The target is cysteine desulfurase from Aerococcus.

Target sequence: MAYPKTAKLPGGAKVYQLHPDCKKYSLRDYHFAETKSGNFQYDQEVKPDFASARSVRLKITVDKELTGLKMNVTNQKGLKTVNVFKSDGMADFVEALDFILADMEKYQIIQVVSD

Starting nanobody, numbered sequentially along the chain: ELQLVESGGGLVQAGGSLTVSCAASGDIFSISAMGWSRQAPGKERELVAEILGPYVIFYADTVKGRFTISRDNAKNTLYLQMNSLKPEDTAMYYCAAKRLLSGPRTPRHWGQGTQVTVSG

All structures and binding effects here, however plausible, are computed predictions rather than measurements.

What happens when the binder takes Val56Thr, Pro104Gly and Thr106Val together? In CDR2, Val56 rests against target Gln44 and Ile100; in CDR3, Pro104 meets target Gln108 and Thr106 has no steady partner.

Result: The trio is predicted to improve binding and becomes the incumbent, the design to beat. Thr56 and Gly104 only graze the target, while Val106 and binder Ser32 engage target Tyr107. Binder Leu52 moves from target Phe99 and Ile100 to Tyr30 and His31. This step alone cannot apportion the credit.

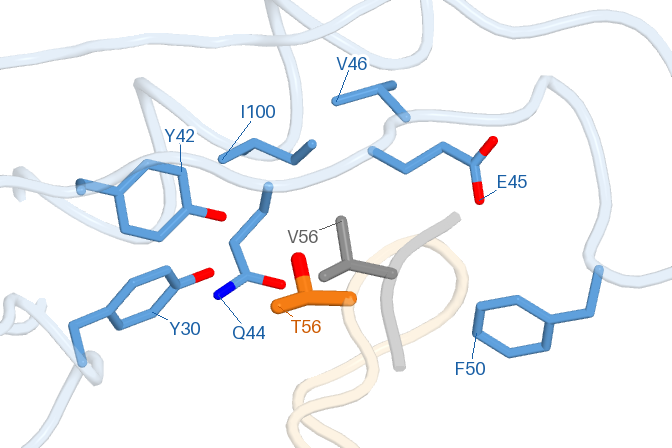
Val56Thr near target Gln44, Val46 and Ile100, with the old side chain gray, the new one orange and target residues blue. Here and below, any dashes link polar atoms that lie close in one sampled model; the text goes by what most predictions agree on, which may be fewer bonds.

How does Glu50Tyr fare, given that Glu50 in CDR2 hydrogen-bonds to target His31?

Result: It underperforms badly in silico. Tyr50 lies against His31 without the hydrogen bond, and binder Leu52 slips back to target Phe99 and Ile100. The ring probably cannot reproduce the carboxylate's polar pairing.

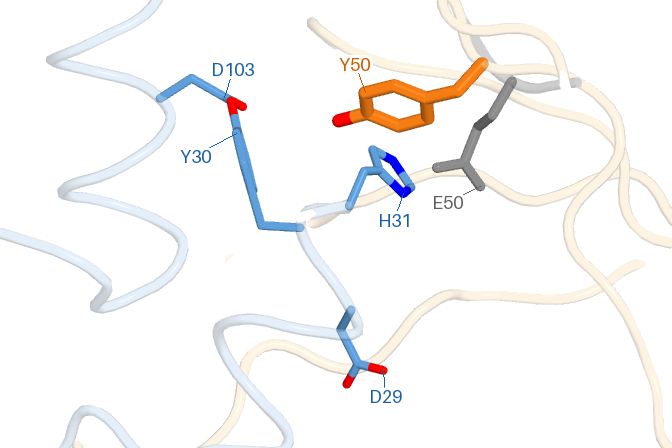
Glu50Tyr with target Asp29, Tyr30, His31 and Asp103.

Ser32 in CDR1 hydrogen-bonds to target Tyr107. What does Ser32Asp do?

Result: Predicted binding is about the same, so serine stays. Asp32 keeps the bond but sits near target Asp103, where repulsion may offset a new salt bridge between binder Arg105 and target Asp29.

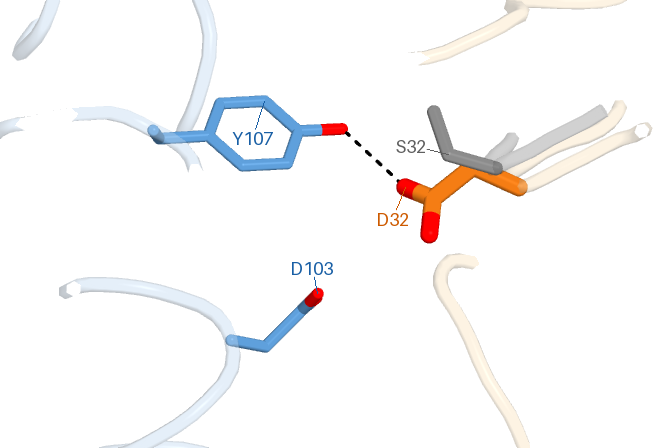
Ser32Asp with target Asp103 and Tyr107.

What follows from Leu52Met in CDR2, where leucine leans on target Tyr30 and His31?

Result: This replacement is expected to help and is carried forward. Met52 keeps both partners, binder Tyr55 gains a backbone hydrogen bond with target Lys47, and binder Thr56 settles against target Val46 and Ile100. The flexible, unbranched methionine may let the loop seat more closely.

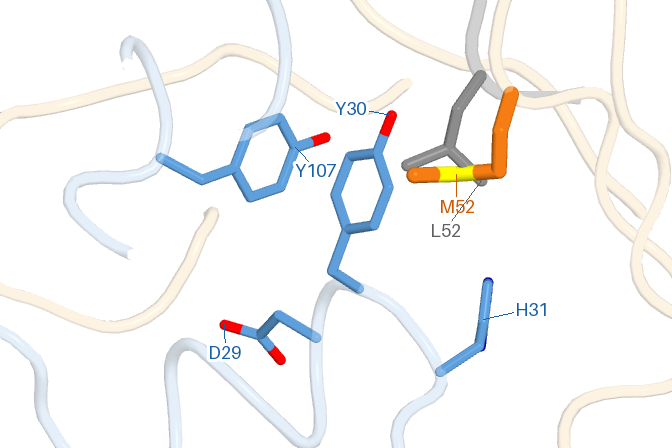
Leu52Met with target Asp29, Tyr30, His31 and Tyr107.

Binder Ala33 grazes target Tyr107, Glu50 bonds to target His31, and Ile57 lies against target Phe50. What comes of combining Ala33Ile, Glu50Asp and Ile57Tyr?

Result: The combination is predicted to impair binding severely. Ile33 meets Tyr107 and Asp50 keeps the His31 bond, but Tyr57 leaves Phe50 and only brushes target Gln44 and Lys47. Lost hydrophobic contact or the shorter acid could be responsible.

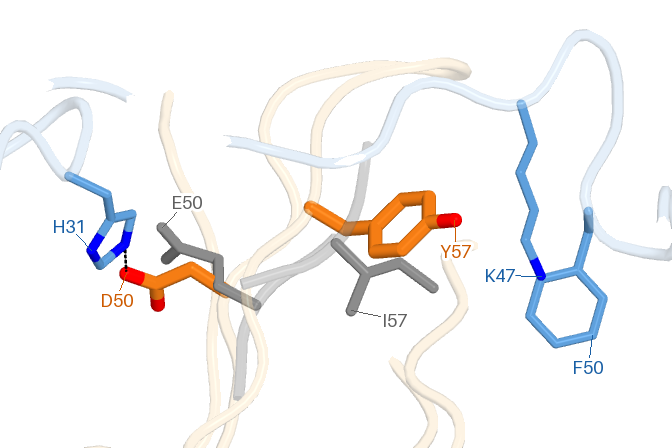
Ile57Tyr and Glu50Asp with target His31, Lys47 and Phe50.

What if Glu50Gln removes the charge from the binder's hydrogen-bonding partner for target His31?

Result: It is expected to hurt greatly, and no reliable binding arrangement emerges. Since glutamine is nearly the size of glutamate, the carboxylate itself probably matters.

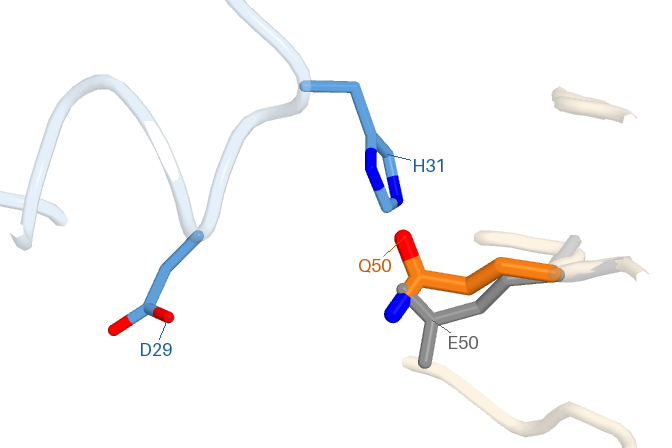
Glu50Gln, laid onto the earlier design's pose, with target Asp29 and His31.

Binder Thr56 now touches target Val46 and Ile100. How does the reversal Thr56Val compare?

Result: In silico, it underperforms the incumbent by a wide margin. Val56 trades Val46 for target Gln44, and binder Met52 loses target His31 while gaining Phe99 and Ile100. Threonine and valine have similar shapes, so the hydroxyl appears to influence how CDR2 sits.

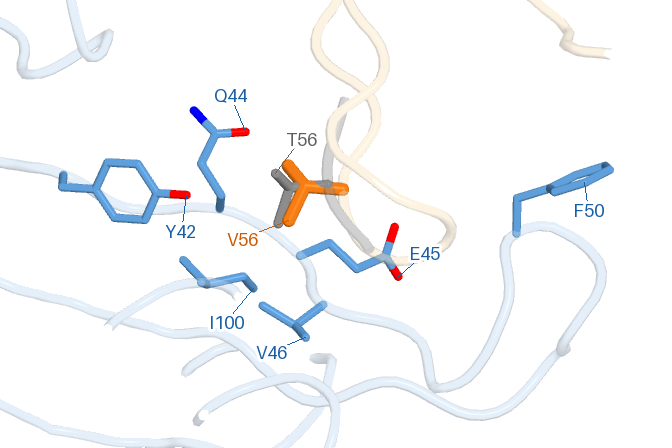
Thr56Val with target Gln44, Val46, Phe50 and Ile100.

What is the effect of Ile57Asn in CDR2, where isoleucine rests on target Phe50?

Result: It is predicted to impair binding. Asn57 only skims target Gln44 and Phe50, and binder Ile51 also loses Phe50. A polar amide is probably poor cover for this aromatic ring.

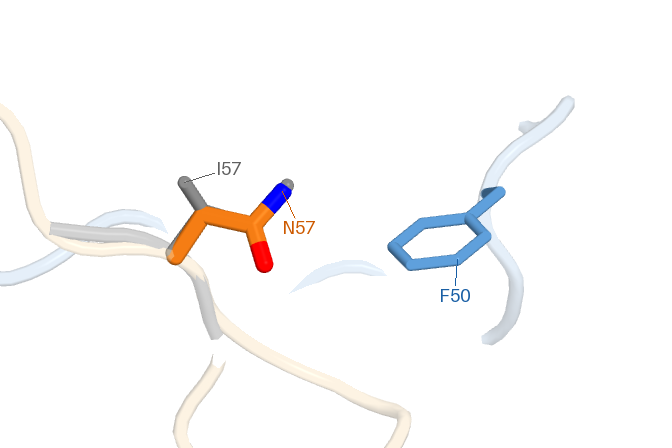
Ile57Asn beside target Phe50.

How do Ile57Leu, Gly103Asn and Gly104Leu fare together? Binder Ile57 contacts target Phe50; in CDR3, the Gly103 backbone hydrogen-bonds to target Gln108, and Gly104 has no lasting contact.

Result: The set underperforms in silico. Leu57 retains Phe50, Asn103 touches Gln108 without the bond, and Leu104 finds no partner. Binder Ile51, Met52 and Tyr55 each lose an interaction. Altered branching at 57 or reduced CDR3 flexibility might explain the decline.

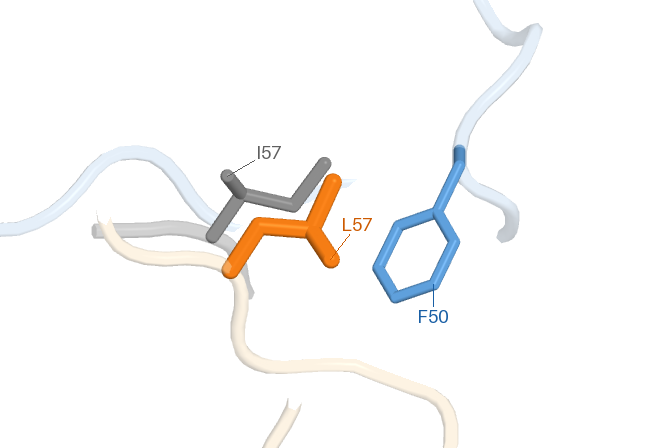
Ile57Leu beside target Phe50.

With Met52 now in the binder, what does Ser32Asp do to a site that still hydrogen-bonds to target Tyr107?

Result: It is expected neither to help nor to hurt, and the incumbent stands. Asp32 makes only glancing contact with Tyr107, which suggests that the bond is dispensable.

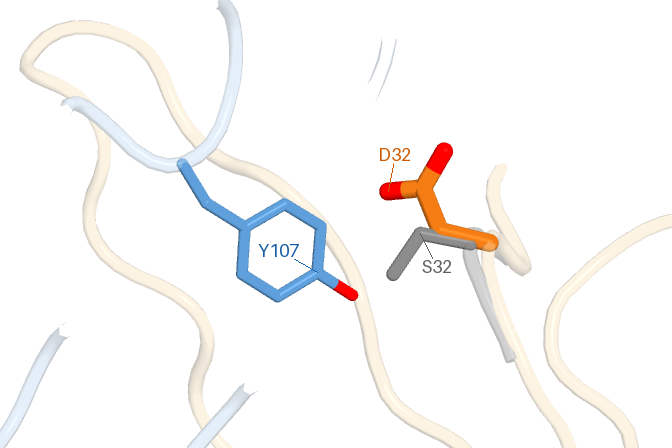
Ser32Asp beside target Tyr107.

Pro54 in CDR2 sits against Phe99 on a target helix. What does Pro54Tyr bring?

Result: A large loss of binding is predicted. Tyr54 still reaches Phe99, but binder Tyr55 loses its backbone bond to target Lys47, and binder Thr56 loses target Ile100. Compact, rigid proline may hold the turn in a shape its neighbors need.

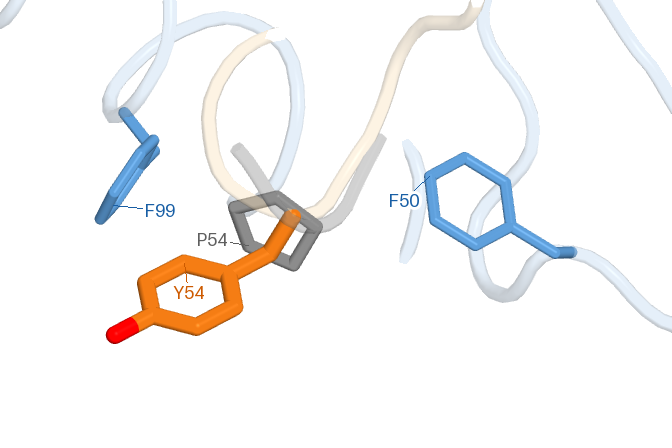
Pro54Tyr with target Phe50 and Phe99.

What about Tyr55Thr? Binder Tyr55 bonds backbone to backbone with target Lys47 and nestles among target Pro48, Ala96, Phe99 and Ile100.

Result: The replacement is expected to hurt badly, and the binder cannot be placed with confidence. Threonine is probably too small to span the surface that the ring covers.

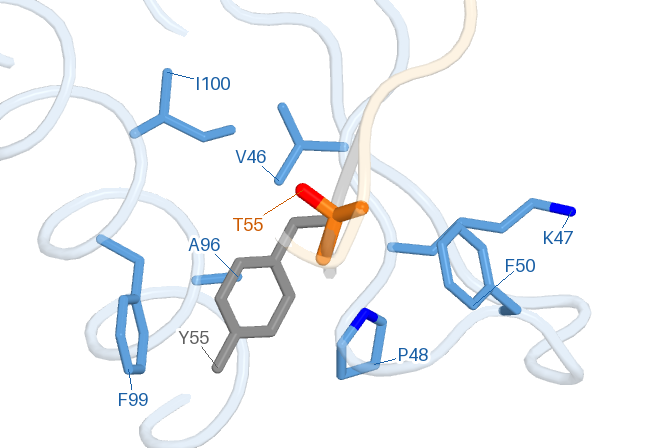
Tyr55Thr with target Lys47, Pro48, Ala96, Phe99 and Ile100.

Binder Thr56 touches target Val46 and Ile100, binder Leu100 touches target Lys106 and Tyr107, and binder Arg105 has no steady partner. What do Thr56Ile, Leu100Phe and Arg105Glu do jointly?

Result: This step strongly underperforms in silico. Ile56 adds target Gln44, Phe100 loses Tyr107, and Glu105 reaches target Tyr25. Binder Met52 and Pro54 lose target His31 and Phe99, respectively, just as with Val56. That echo points to the missing hydroxyl, although the other replacements may contribute.

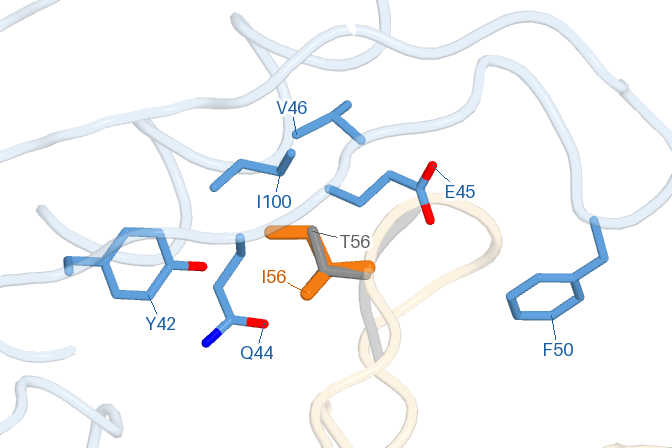
Thr56Ile with target Gln44, Val46, Phe50 and Ile100.

How does Leu100Pro fare in CDR3, where leucine lies against target Lys106 and Tyr107?

Result: Predicted binding hardly changes, and leucine is retained. Pro100 just brushes Lys106, and binder Ser32 loses its bond to Tyr107. The contacts do not explain why these losses cost so little.

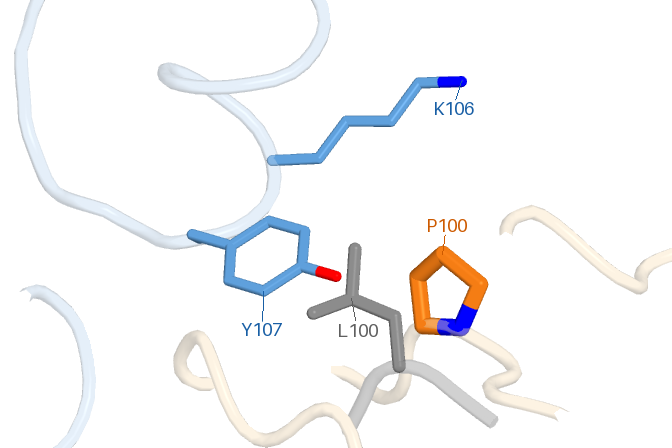
Leu100Pro with target Lys106 and Tyr107.

Arg105 in CDR3 makes no lasting contact with the target. What does Arg105Gln change?

Result: The variant roughly matches the incumbent in silico and is not adopted. Gln105 is equally unengaged, so this charge probably contributes little.

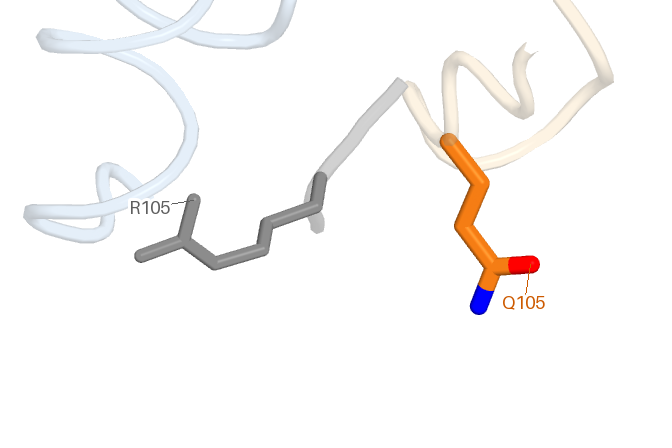
Arg105Gln, with the old binder laid onto the new pose and no target residue near enough to draw.

What happens with Leu100Val, at the binder position that meets target Lys106 and Tyr107?

Result: It outperforms the incumbent in silico and takes its place. Val100 keeps both contacts, and binder Arg108 gains a salt bridge to target Asp29, while binder Ser32 loses its Tyr107 bond. The shorter branched side chain may let CDR3 settle closer while preserving contact that proline gives up.

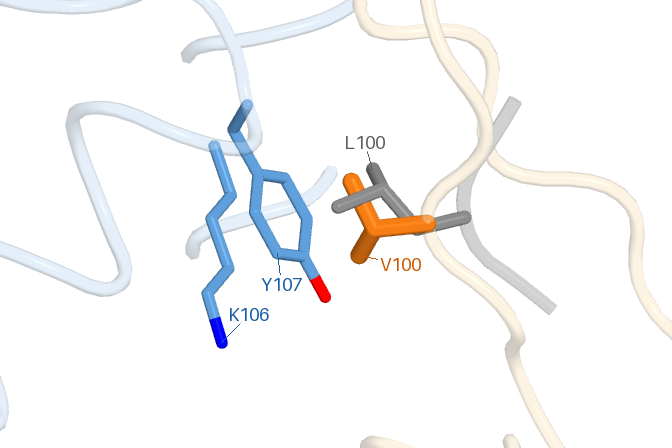
Leu100Val with target Lys106 and Tyr107.

Binder Tyr55 holds its backbone bond to target Lys47 and covers target Pro48, Ala96 and Phe99. How does Tyr55Val compare?

Result: Valine is predicted to impair binding sharply, leaving no dependable model of the complex. Together with the threonine variant, this suggests that a small side chain, polar or not, cannot replace the ring.

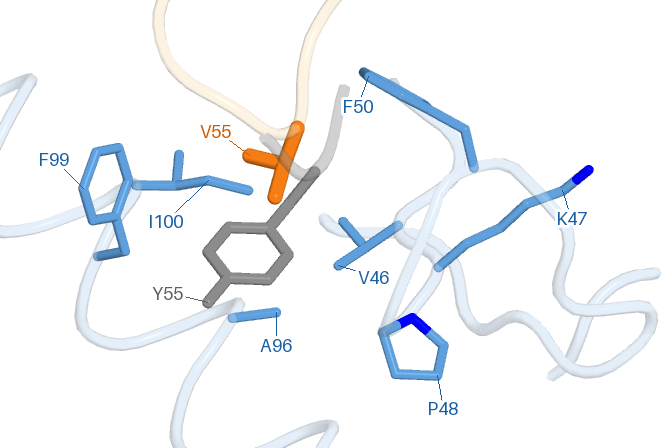
Tyr55Val with target Lys47, Pro48, Ala96 and Phe99.

What does the reversal Met52Leu do, with binder Met52 resting on target Tyr30 and His31?

Result: It is expected to hurt substantially. Leu52 touches the same pair, but binder Thr56 loses target Val46. This supports the inference that methionine acts by positioning the surrounding loop.

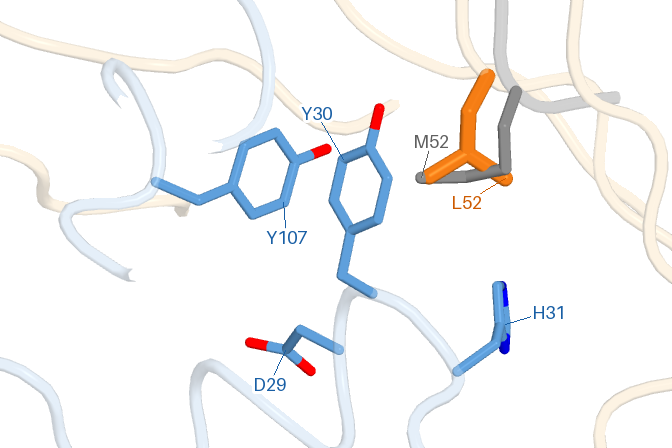
Met52Leu with target Asp29, Tyr30, His31 and Tyr107.

The best design overall carries Leu52Met, Val56Thr, Leu100Val, Pro104Gly and Thr106Val. It far outperforms the starting nanobody in silico, and its interface is modelled with confidence.

Final sequence: ELQLVESGGGLVQAGGSLTVSCAASGDIFSISAMGWSRQAPGKERELVAEIMGPYTIFYADTVKGRFTISRDNAKNTLYLQMNSLKPEDTAMYYCAAKRVLSGGRVPRHWGQGTQVTVSG

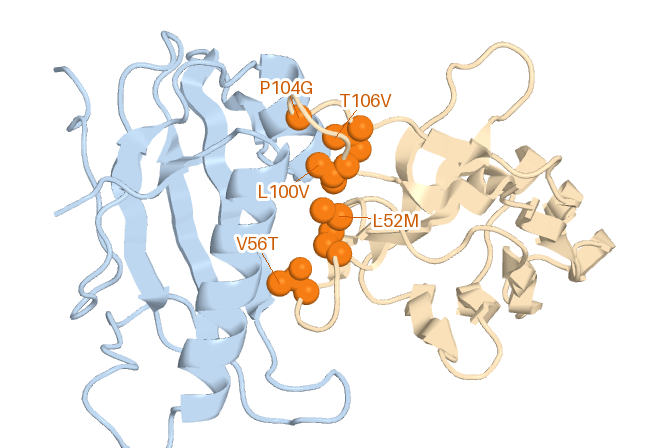
The final complex, with the target pale blue, the binder pale orange and side chains that differ from the start as orange spheres.

The predictions favor a binder anchored by CDR2. They call for glutamate at 50 to hydrogen-bond with target His31, which binder Leu47 and Phe58 also touch, and for flexible methionine at 52 against target Tyr30 and His31. Proline at 54 and the large ring of Tyr55 cover target Phe99, with the Tyr55 backbone bonded to target Lys47. Threonine suits 56, beside target Val46 and Ile100, while hydrophobic Ile51 and Ile57 cover target Phe50.

In CDR3, the favored design sets compact valines at 100 and 106 against target Tyr107, and directs Lys98 and Arg108 toward target Asp29. Binder positions 32 and 105 tolerate the single replacements tried. The changes to avoid, by these predictions, are an uncharged residue at 50, leucine at 52, a bulky ring at 54, a small side chain at 55, a purely hydrophobic one at 56 and a polar one at 57.